# Fitting a minibinder to a DUF736 family protein

An isoleucine on one strand of the target, a DUF736 family protein from Rhizobium, marked the middle of the binding site. A leucine and a methionine extended this nonpolar surface, and arginines, glutamates and a glutamine bordered it.

Target sequence: MKIGRFERTEQGFKGRIITLECQSEKVEIRSKKEEGAYDVLINGADVGYAKVSGVDRDVIVVQIDDPSFDAPIEAQLRPDGIWFALERKRS

Starting minibinder, 91 residues: MLKRKLKRLFRKLVRKYRREYSGDSAESDKAIAVSLFFEFAERVYDAKSKREAKEVVEAFLEVLDENKGFAYSKLAKDAAKKFARRKGLIN

The predicted pose of the binder on its target:
Amino acid sequence: MKIGRFERTEQGFKGRIITLECQSEKVEIRSKKEEGAYDVLINGADVGYAKVSGVDRDVIVVQIDDPSFDAPIEAQLRPDGIWFALERKRS
Amino acid sequence: MLKRKLKRLFRKLVRKYRREYSGDSAESDKAIAVSLFFEFAERVYDAKSKREAKEVVEAFLEVLDENKGFAYSKLAKDAAKKFARRKGLIN
């Protein structure tokens, strides 16, 4: 279930998260000093983290826990044409 | 003209997501609604003018009305109205 669209930047990724409850236009997945690790920021506020998958180097596992969402978000960021798609797993 | 093309697109997306998330569960209805709303909101964000954005909103709401009585339609419509009001696209 696709909930975001991102583009690559020099600092990591930037894009949007779109759910029924929240629409955030200023989302950044920013590289940390530790290789394969990222901070997740919404409007400049730290709301989560991300890490390159241990099983697929083209996938970044994203976790967001912010009051603006009715539940924590667990998703995967992966290439999708010229963009990167943020996909939330169905239960 | 643009609105007619958008309605055709949204009708196709309704059929697509109903097939993809088949079932009469609350989970399936939410997945359909989330997916439809994502498609809609992306086109609002990508609109090149306020007039174009209003046409996206009108087209989406009209297609949802054609599907009145389904839980996914009500979920998507409630979210679309809140989103459109926040962006000044409807009253």

All structures were modeled, and every statement about binding is a prediction drawn from those models, with nothing measured.

The binder's helix 2 laid Val34, Phe37, Phe38, Ala41 and Tyr45 across the patch formed by target Met1, Ile18 and Leu20, while its Glu42 and Asp46 paired with target Arg5 and Arg16. Helix 4 met target Leu20, Gln23 and Glu25. Each step made one replacement in the baseline, meaning the best design up to that point.

## Helix 2 at the arginine pair and the nonpolar patch

All told, the E42M variant was predicted to bind about as well as the baseline, and it was not kept. Methionine gave up the glutamate's salt bridges to target Arg5 and Arg16 but still lay against Arg5 and Ile18. A long, flexible side chain may have supplied enough packing to offset the lost charge.

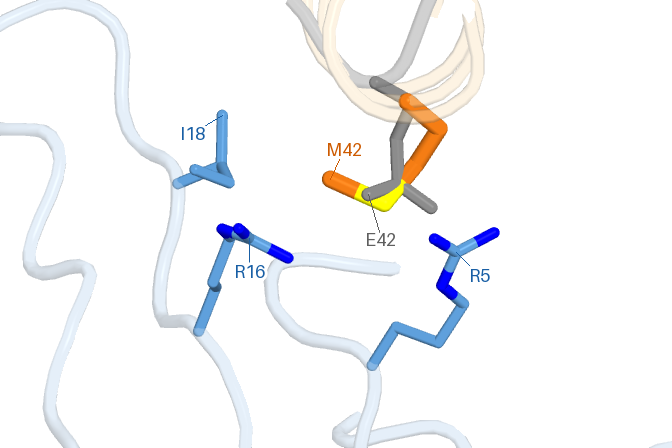
E42M is shown with the old side chain in gray, the new one in orange, and target Arg5, Arg16 and Ile18 in blue. In every panel, a dashed line is a polar contact in that particular model; the discussion ignores those that don't recur across predictions.

F37S was worth a look, because it severely impaired predicted binding. The binder's phenylalanine had covered target Ile18, Thr19, Leu20 and Gln23, whereas the serine variant could not be placed reliably. A small polar group presumably could not fill that space, and Phe37 stayed.

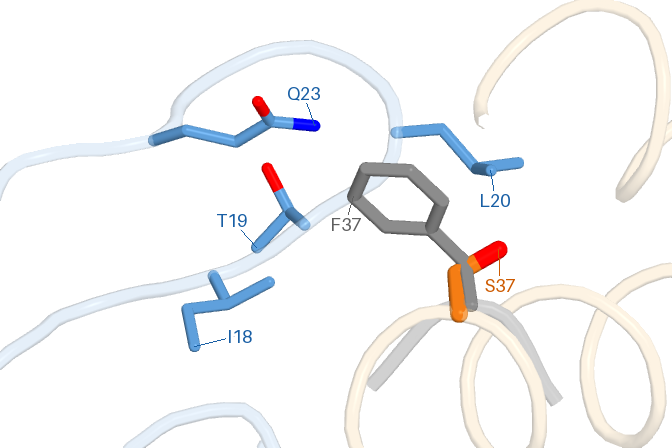
F37S is shown beside target Ile18, Thr19, Leu20 and Gln23.

When E42Y was introduced, the modeled complex was weaker, so Glu42 remained. Tyrosine touched target Arg5, Arg16 and Ile18 and hydrogen-bonded to the Arg5 backbone, but the glutamate's salt bridges disappeared and binder Phe38 lost contact with Ile18. The rigid ring may have disturbed its neighbors more than methionine had.

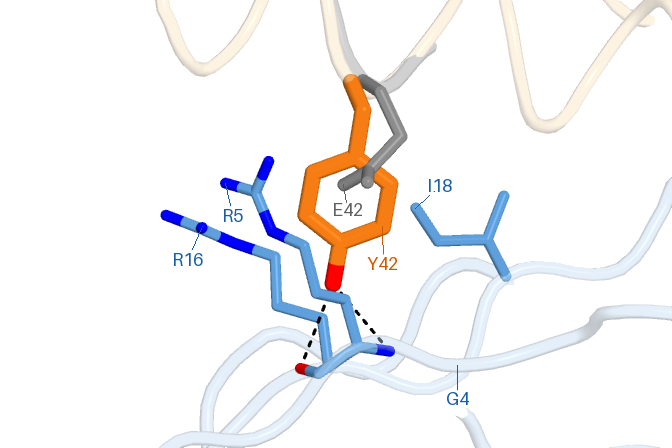
E42Y appears with target Gly4, Arg5, Arg16 and Ile18.

It seemed that F37H, placed in the baseline, was highly unfavorable to predicted binding, and it was dropped. Histidine kept contact with target Leu20 but no longer reached Ile18, Thr19 or Gln23. Its ring was probably too polar, and perhaps too small, for this patch.

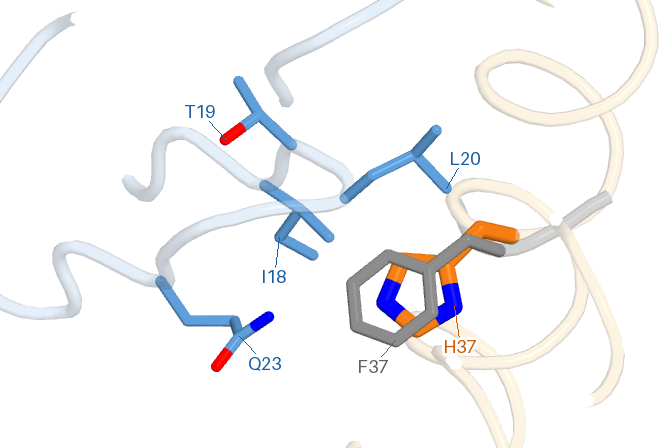
F37H appears with target Ile18, Thr19, Leu20 and Gln23.

## Around target Ile18, Leu20 and Gln23

The L75I variant probably bound more strongly, according to the prediction, and became the baseline. Both leucine and isoleucine at this helix 4 position only grazed target Leu20. Elsewhere, binder Ala79 lost touch with Leu20, and binder Lys87 lost its salt bridge to target Glu25. These contacts did not explain the gain.

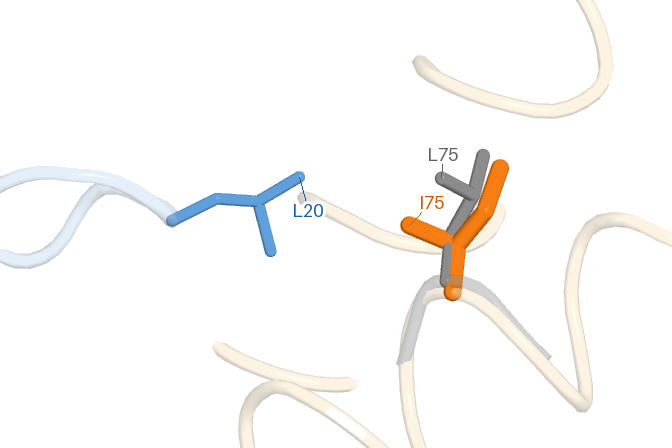
L75I is shown near target Leu20.

Overall, the Y45F variant bound much like the new baseline in the model and was not adopted. Like tyrosine, phenylalanine on helix 2 rested against target Arg16, Ile18 and Glu25, and it also reached Gln23. This suggested that the tyrosine's hydroxyl contributed little.

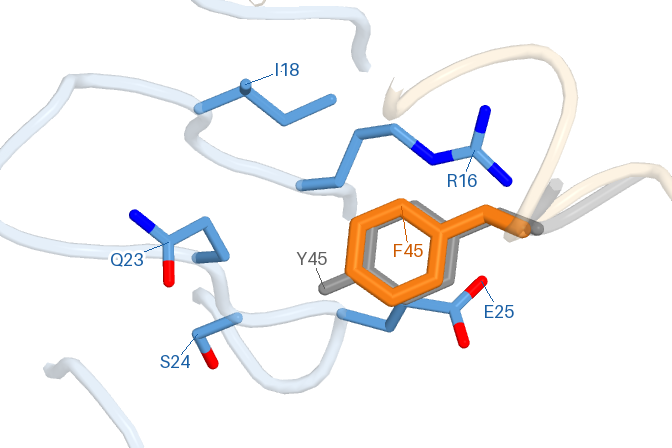
Y45F is shown with target Arg16, Ile18, Gln23 and Glu25.

F37M deserved a look, because it left predicted binding about where it was. Methionine held on to target Leu20 and Gln23 while giving up Ile18 and Thr19, and binder Ile75 and Ala79 now packed against Leu20. Position 37 apparently needed nonpolar bulk more than an aromatic ring. The baseline kept its phenylalanine.

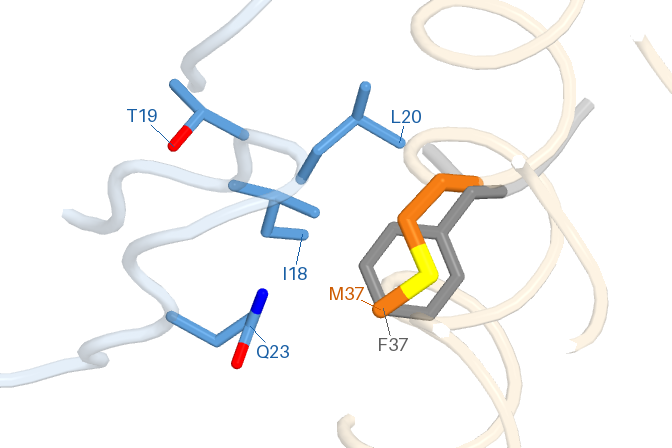
F37M is drawn with target Ile18, Thr19, Leu20 and Gln23.

With Y45N introduced, the computed complex was far weaker, and Tyr45 was retained. Asparagine still touched target Arg16 but lost Ile18 and Glu25. Since phenylalanine had been tolerated, the likely cost was the removal of a broad ring that covered part of Ile18.

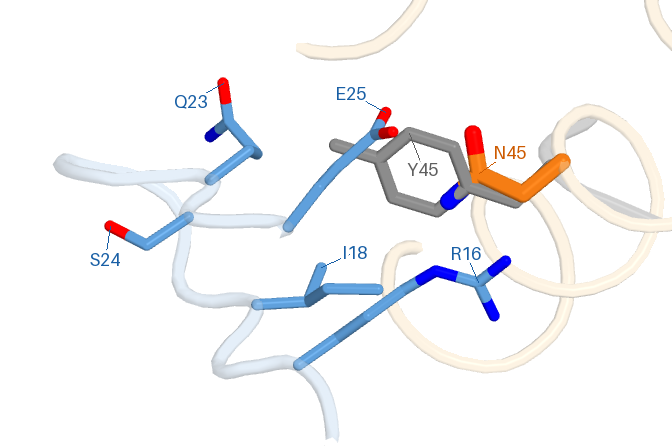
Y45N is drawn with target Arg16, Ile18, Gln23 and Glu25.

Placed in the baseline, F37Y appeared very unfavorable to modeled binding and was discarded. Tyrosine preserved the packing against target Ile18, Thr19, Leu20 and Gln23 and added a hydrogen bond to Gln23, so the contacts alone did not account for the drop. One inference, consistent with serine, histidine and methionine, was that burying a polar group here cost more than a hydrogen bond repaid.

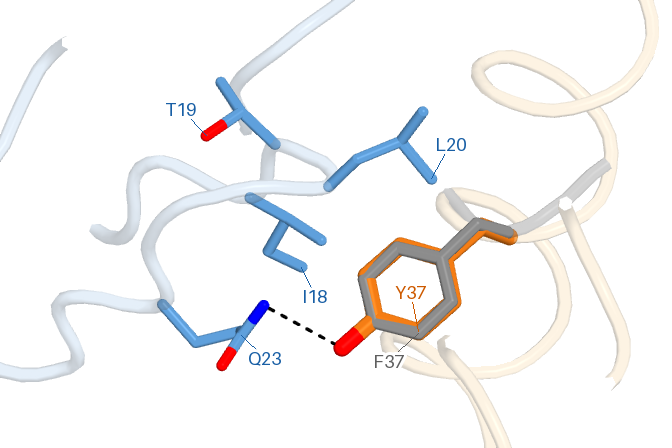
F37Y is shown among target Ile18, Thr19, Leu20 and Gln23.

The A41F variant probably bound far less strongly, judging by the model, and was set aside. Alanine on helix 2 had sat against target Ile18. Phenylalanine also reached target Gln23 and Glu25, but binder Glu42 and Tyr45 both lost contact with Ile18, and Tyr45 with Glu25 as well. The ring seemed to gain its contacts by crowding out its neighbors.

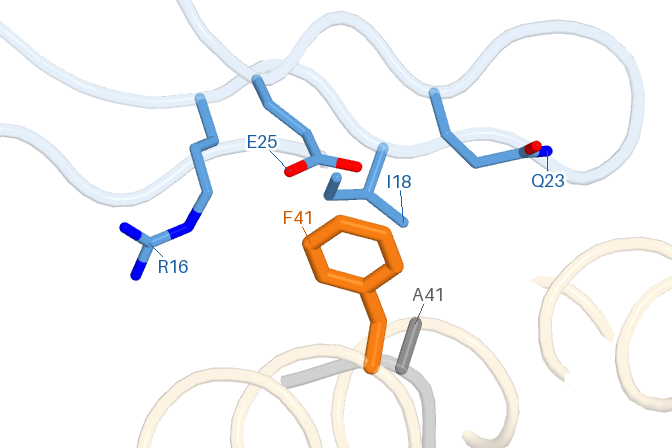
A41F appears with target Arg16, Ile18, Gln23 and Glu25.

All told, the R86Y variant was expected to bind more weakly, so Arg86 stayed. This helix 4 arginine had hydrogen-bonded to target Gln23, while tyrosine made no lasting contact with the target. Arginine's reach and flexibility probably suited it better to meeting the glutamine's amide.

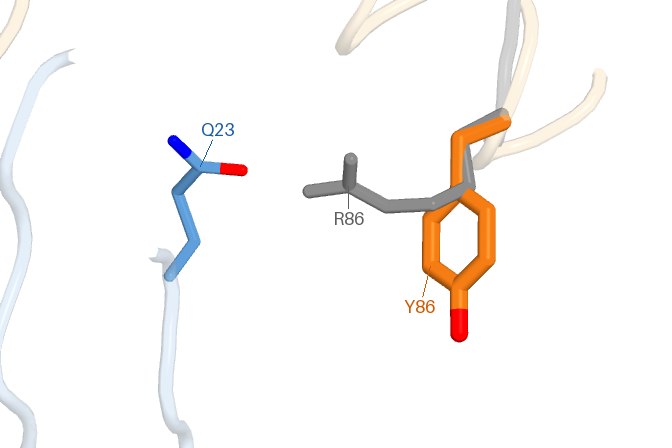
R86Y is shown near target Gln23.

A41I merited attention, because it sharply reduced predicted binding, and it was not kept. No dependable arrangement of the complex emerged to compare with alanine's contact on target Ile18. Together with A41F, the result suggested that there was little room at position 41, even for a nonpolar side chain.

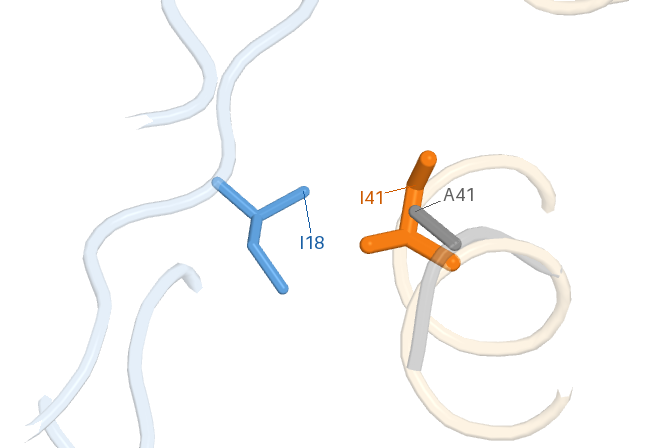
A41I is drawn beside target Ile18.

When E42A was introduced, the predicted complex was much weaker, and the baseline stood. Glutamate had formed salt bridges with target Arg5 and Arg16 and leaned on Ile18, whereas alanine only brushed Arg5 and Ile18. Binder Asp46 also lost its bridge to Arg16, but that had happened with the tolerated methionine too. Alanine likely suffered from losing charge and packing together.

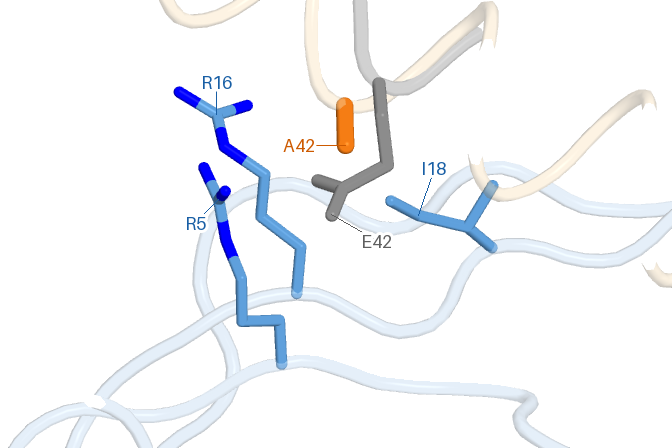
E42A is shown with target Arg5, Arg16 and Ile18.

## Helix 2 near the target's chain ends

The A31D variant probably bound more strongly, by the model's estimate, and was carried forward with L75I as the baseline. Alanine had scarcely reached target Met1. Aspartate packed against it and formed a salt bridge with target Arg90, so the gain plausibly came from putting a negative charge within reach of that arginine.

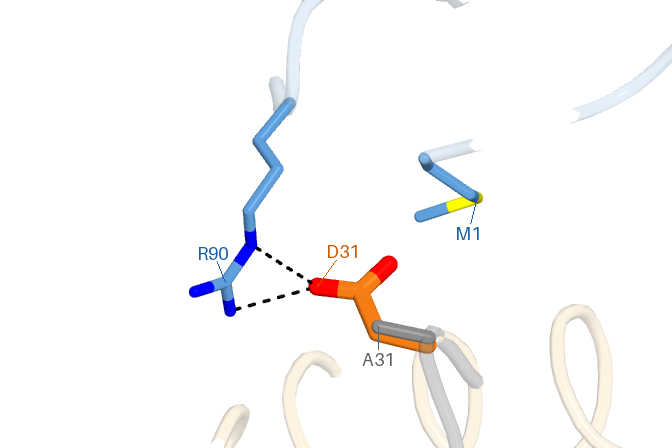
A31D appears with target Met1 and Arg90.

V34Q likewise proved favorable in the prediction, and it joined the baseline. Valine had rested on target Met1 and Leu20. Glutamine kept both contacts, added Thr19, and hydrogen-bonded to the target backbone at Lys2, Ile18 and Leu20, while binder Ile75 settled against Leu20. An amide can both donate and accept hydrogen bonds, which probably let it satisfy backbone groups that valine could not.

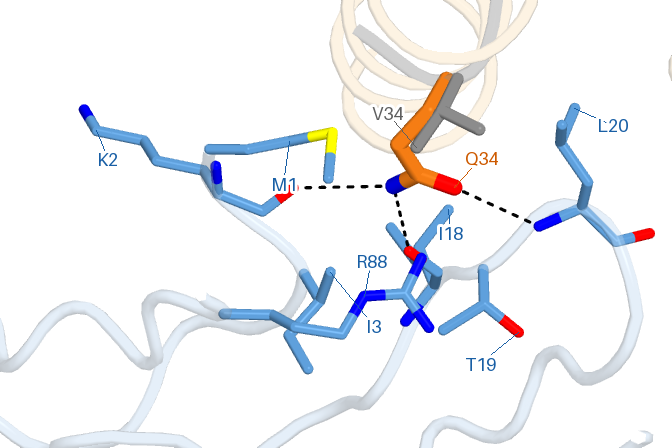
V34Q is shown with target Met1, Lys2, Ile18, Thr19 and Leu20.

On balance, the S28G variant was computed to bind about as well as the baseline and was not taken up. Serine had only skimmed target Arg90, and glycine made no persistent contact, so this helix 2 side chain seemed to contribute little to the interface.

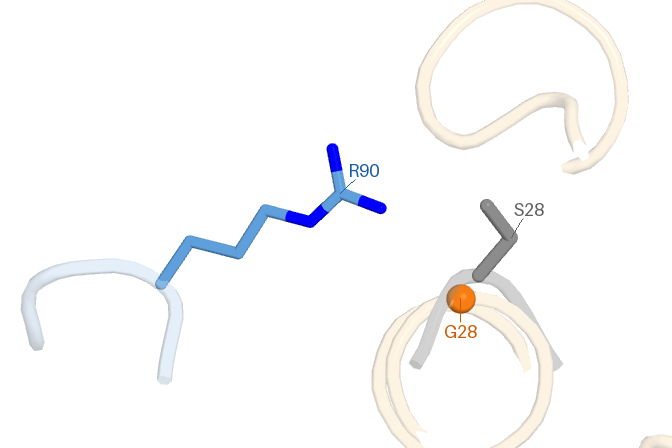
S28G is drawn near target Arg90.

## The whole interface

The best design carried A31D/V34Q/L75I. Its predicted binding was far better than that of the starting design, and its interface was modeled with confidence.

Final sequence: MLKRKLKRLFRKLVRKYRREYSGDSAESDKDIAQSLFFEFAERVYDAKSKREAKEVVEAFLEVLDENKGFAYSKIAKDAAKKFARRKGLIN

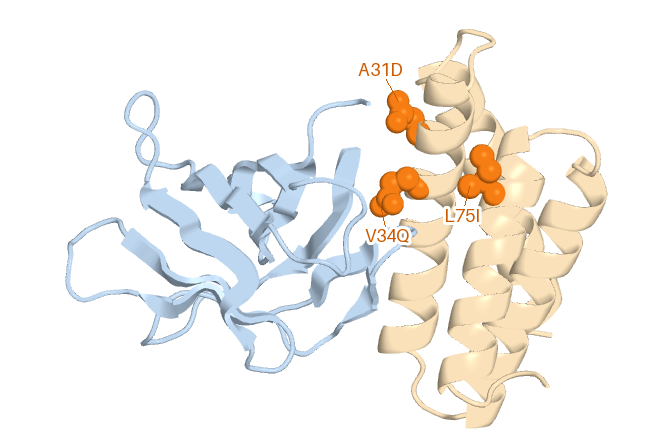
The final complex is shown with the target in pale blue, the binder in pale orange, and the A31D/V34Q/L75I side chains as orange spheres.

The predictions favored a binder that enclosed target Ile18 with a bulky nonpolar residue at 37 (phenylalanine or methionine), a small alanine at 41 and an aromatic ring at 45. Position 42 did best with glutamate or methionine alongside the target's arginine pair. Toward the target's chain ends, the models preferred Asp31 facing target Arg90 and Gln34 bonding to the target backbone. On helix 4 they favored Arg86 for target Gln23 and, for unclear reasons, Ile75. Binder Tyr21, Lys30, Phe38, Asp46 and Phe83 also made contacts, but their importance went untested.

The choices to avoid, by the same predictions, were polar groups at 37, added bulk at 41, alanine or tyrosine at 42, a short polar side chain at 45, and tyrosine at 86.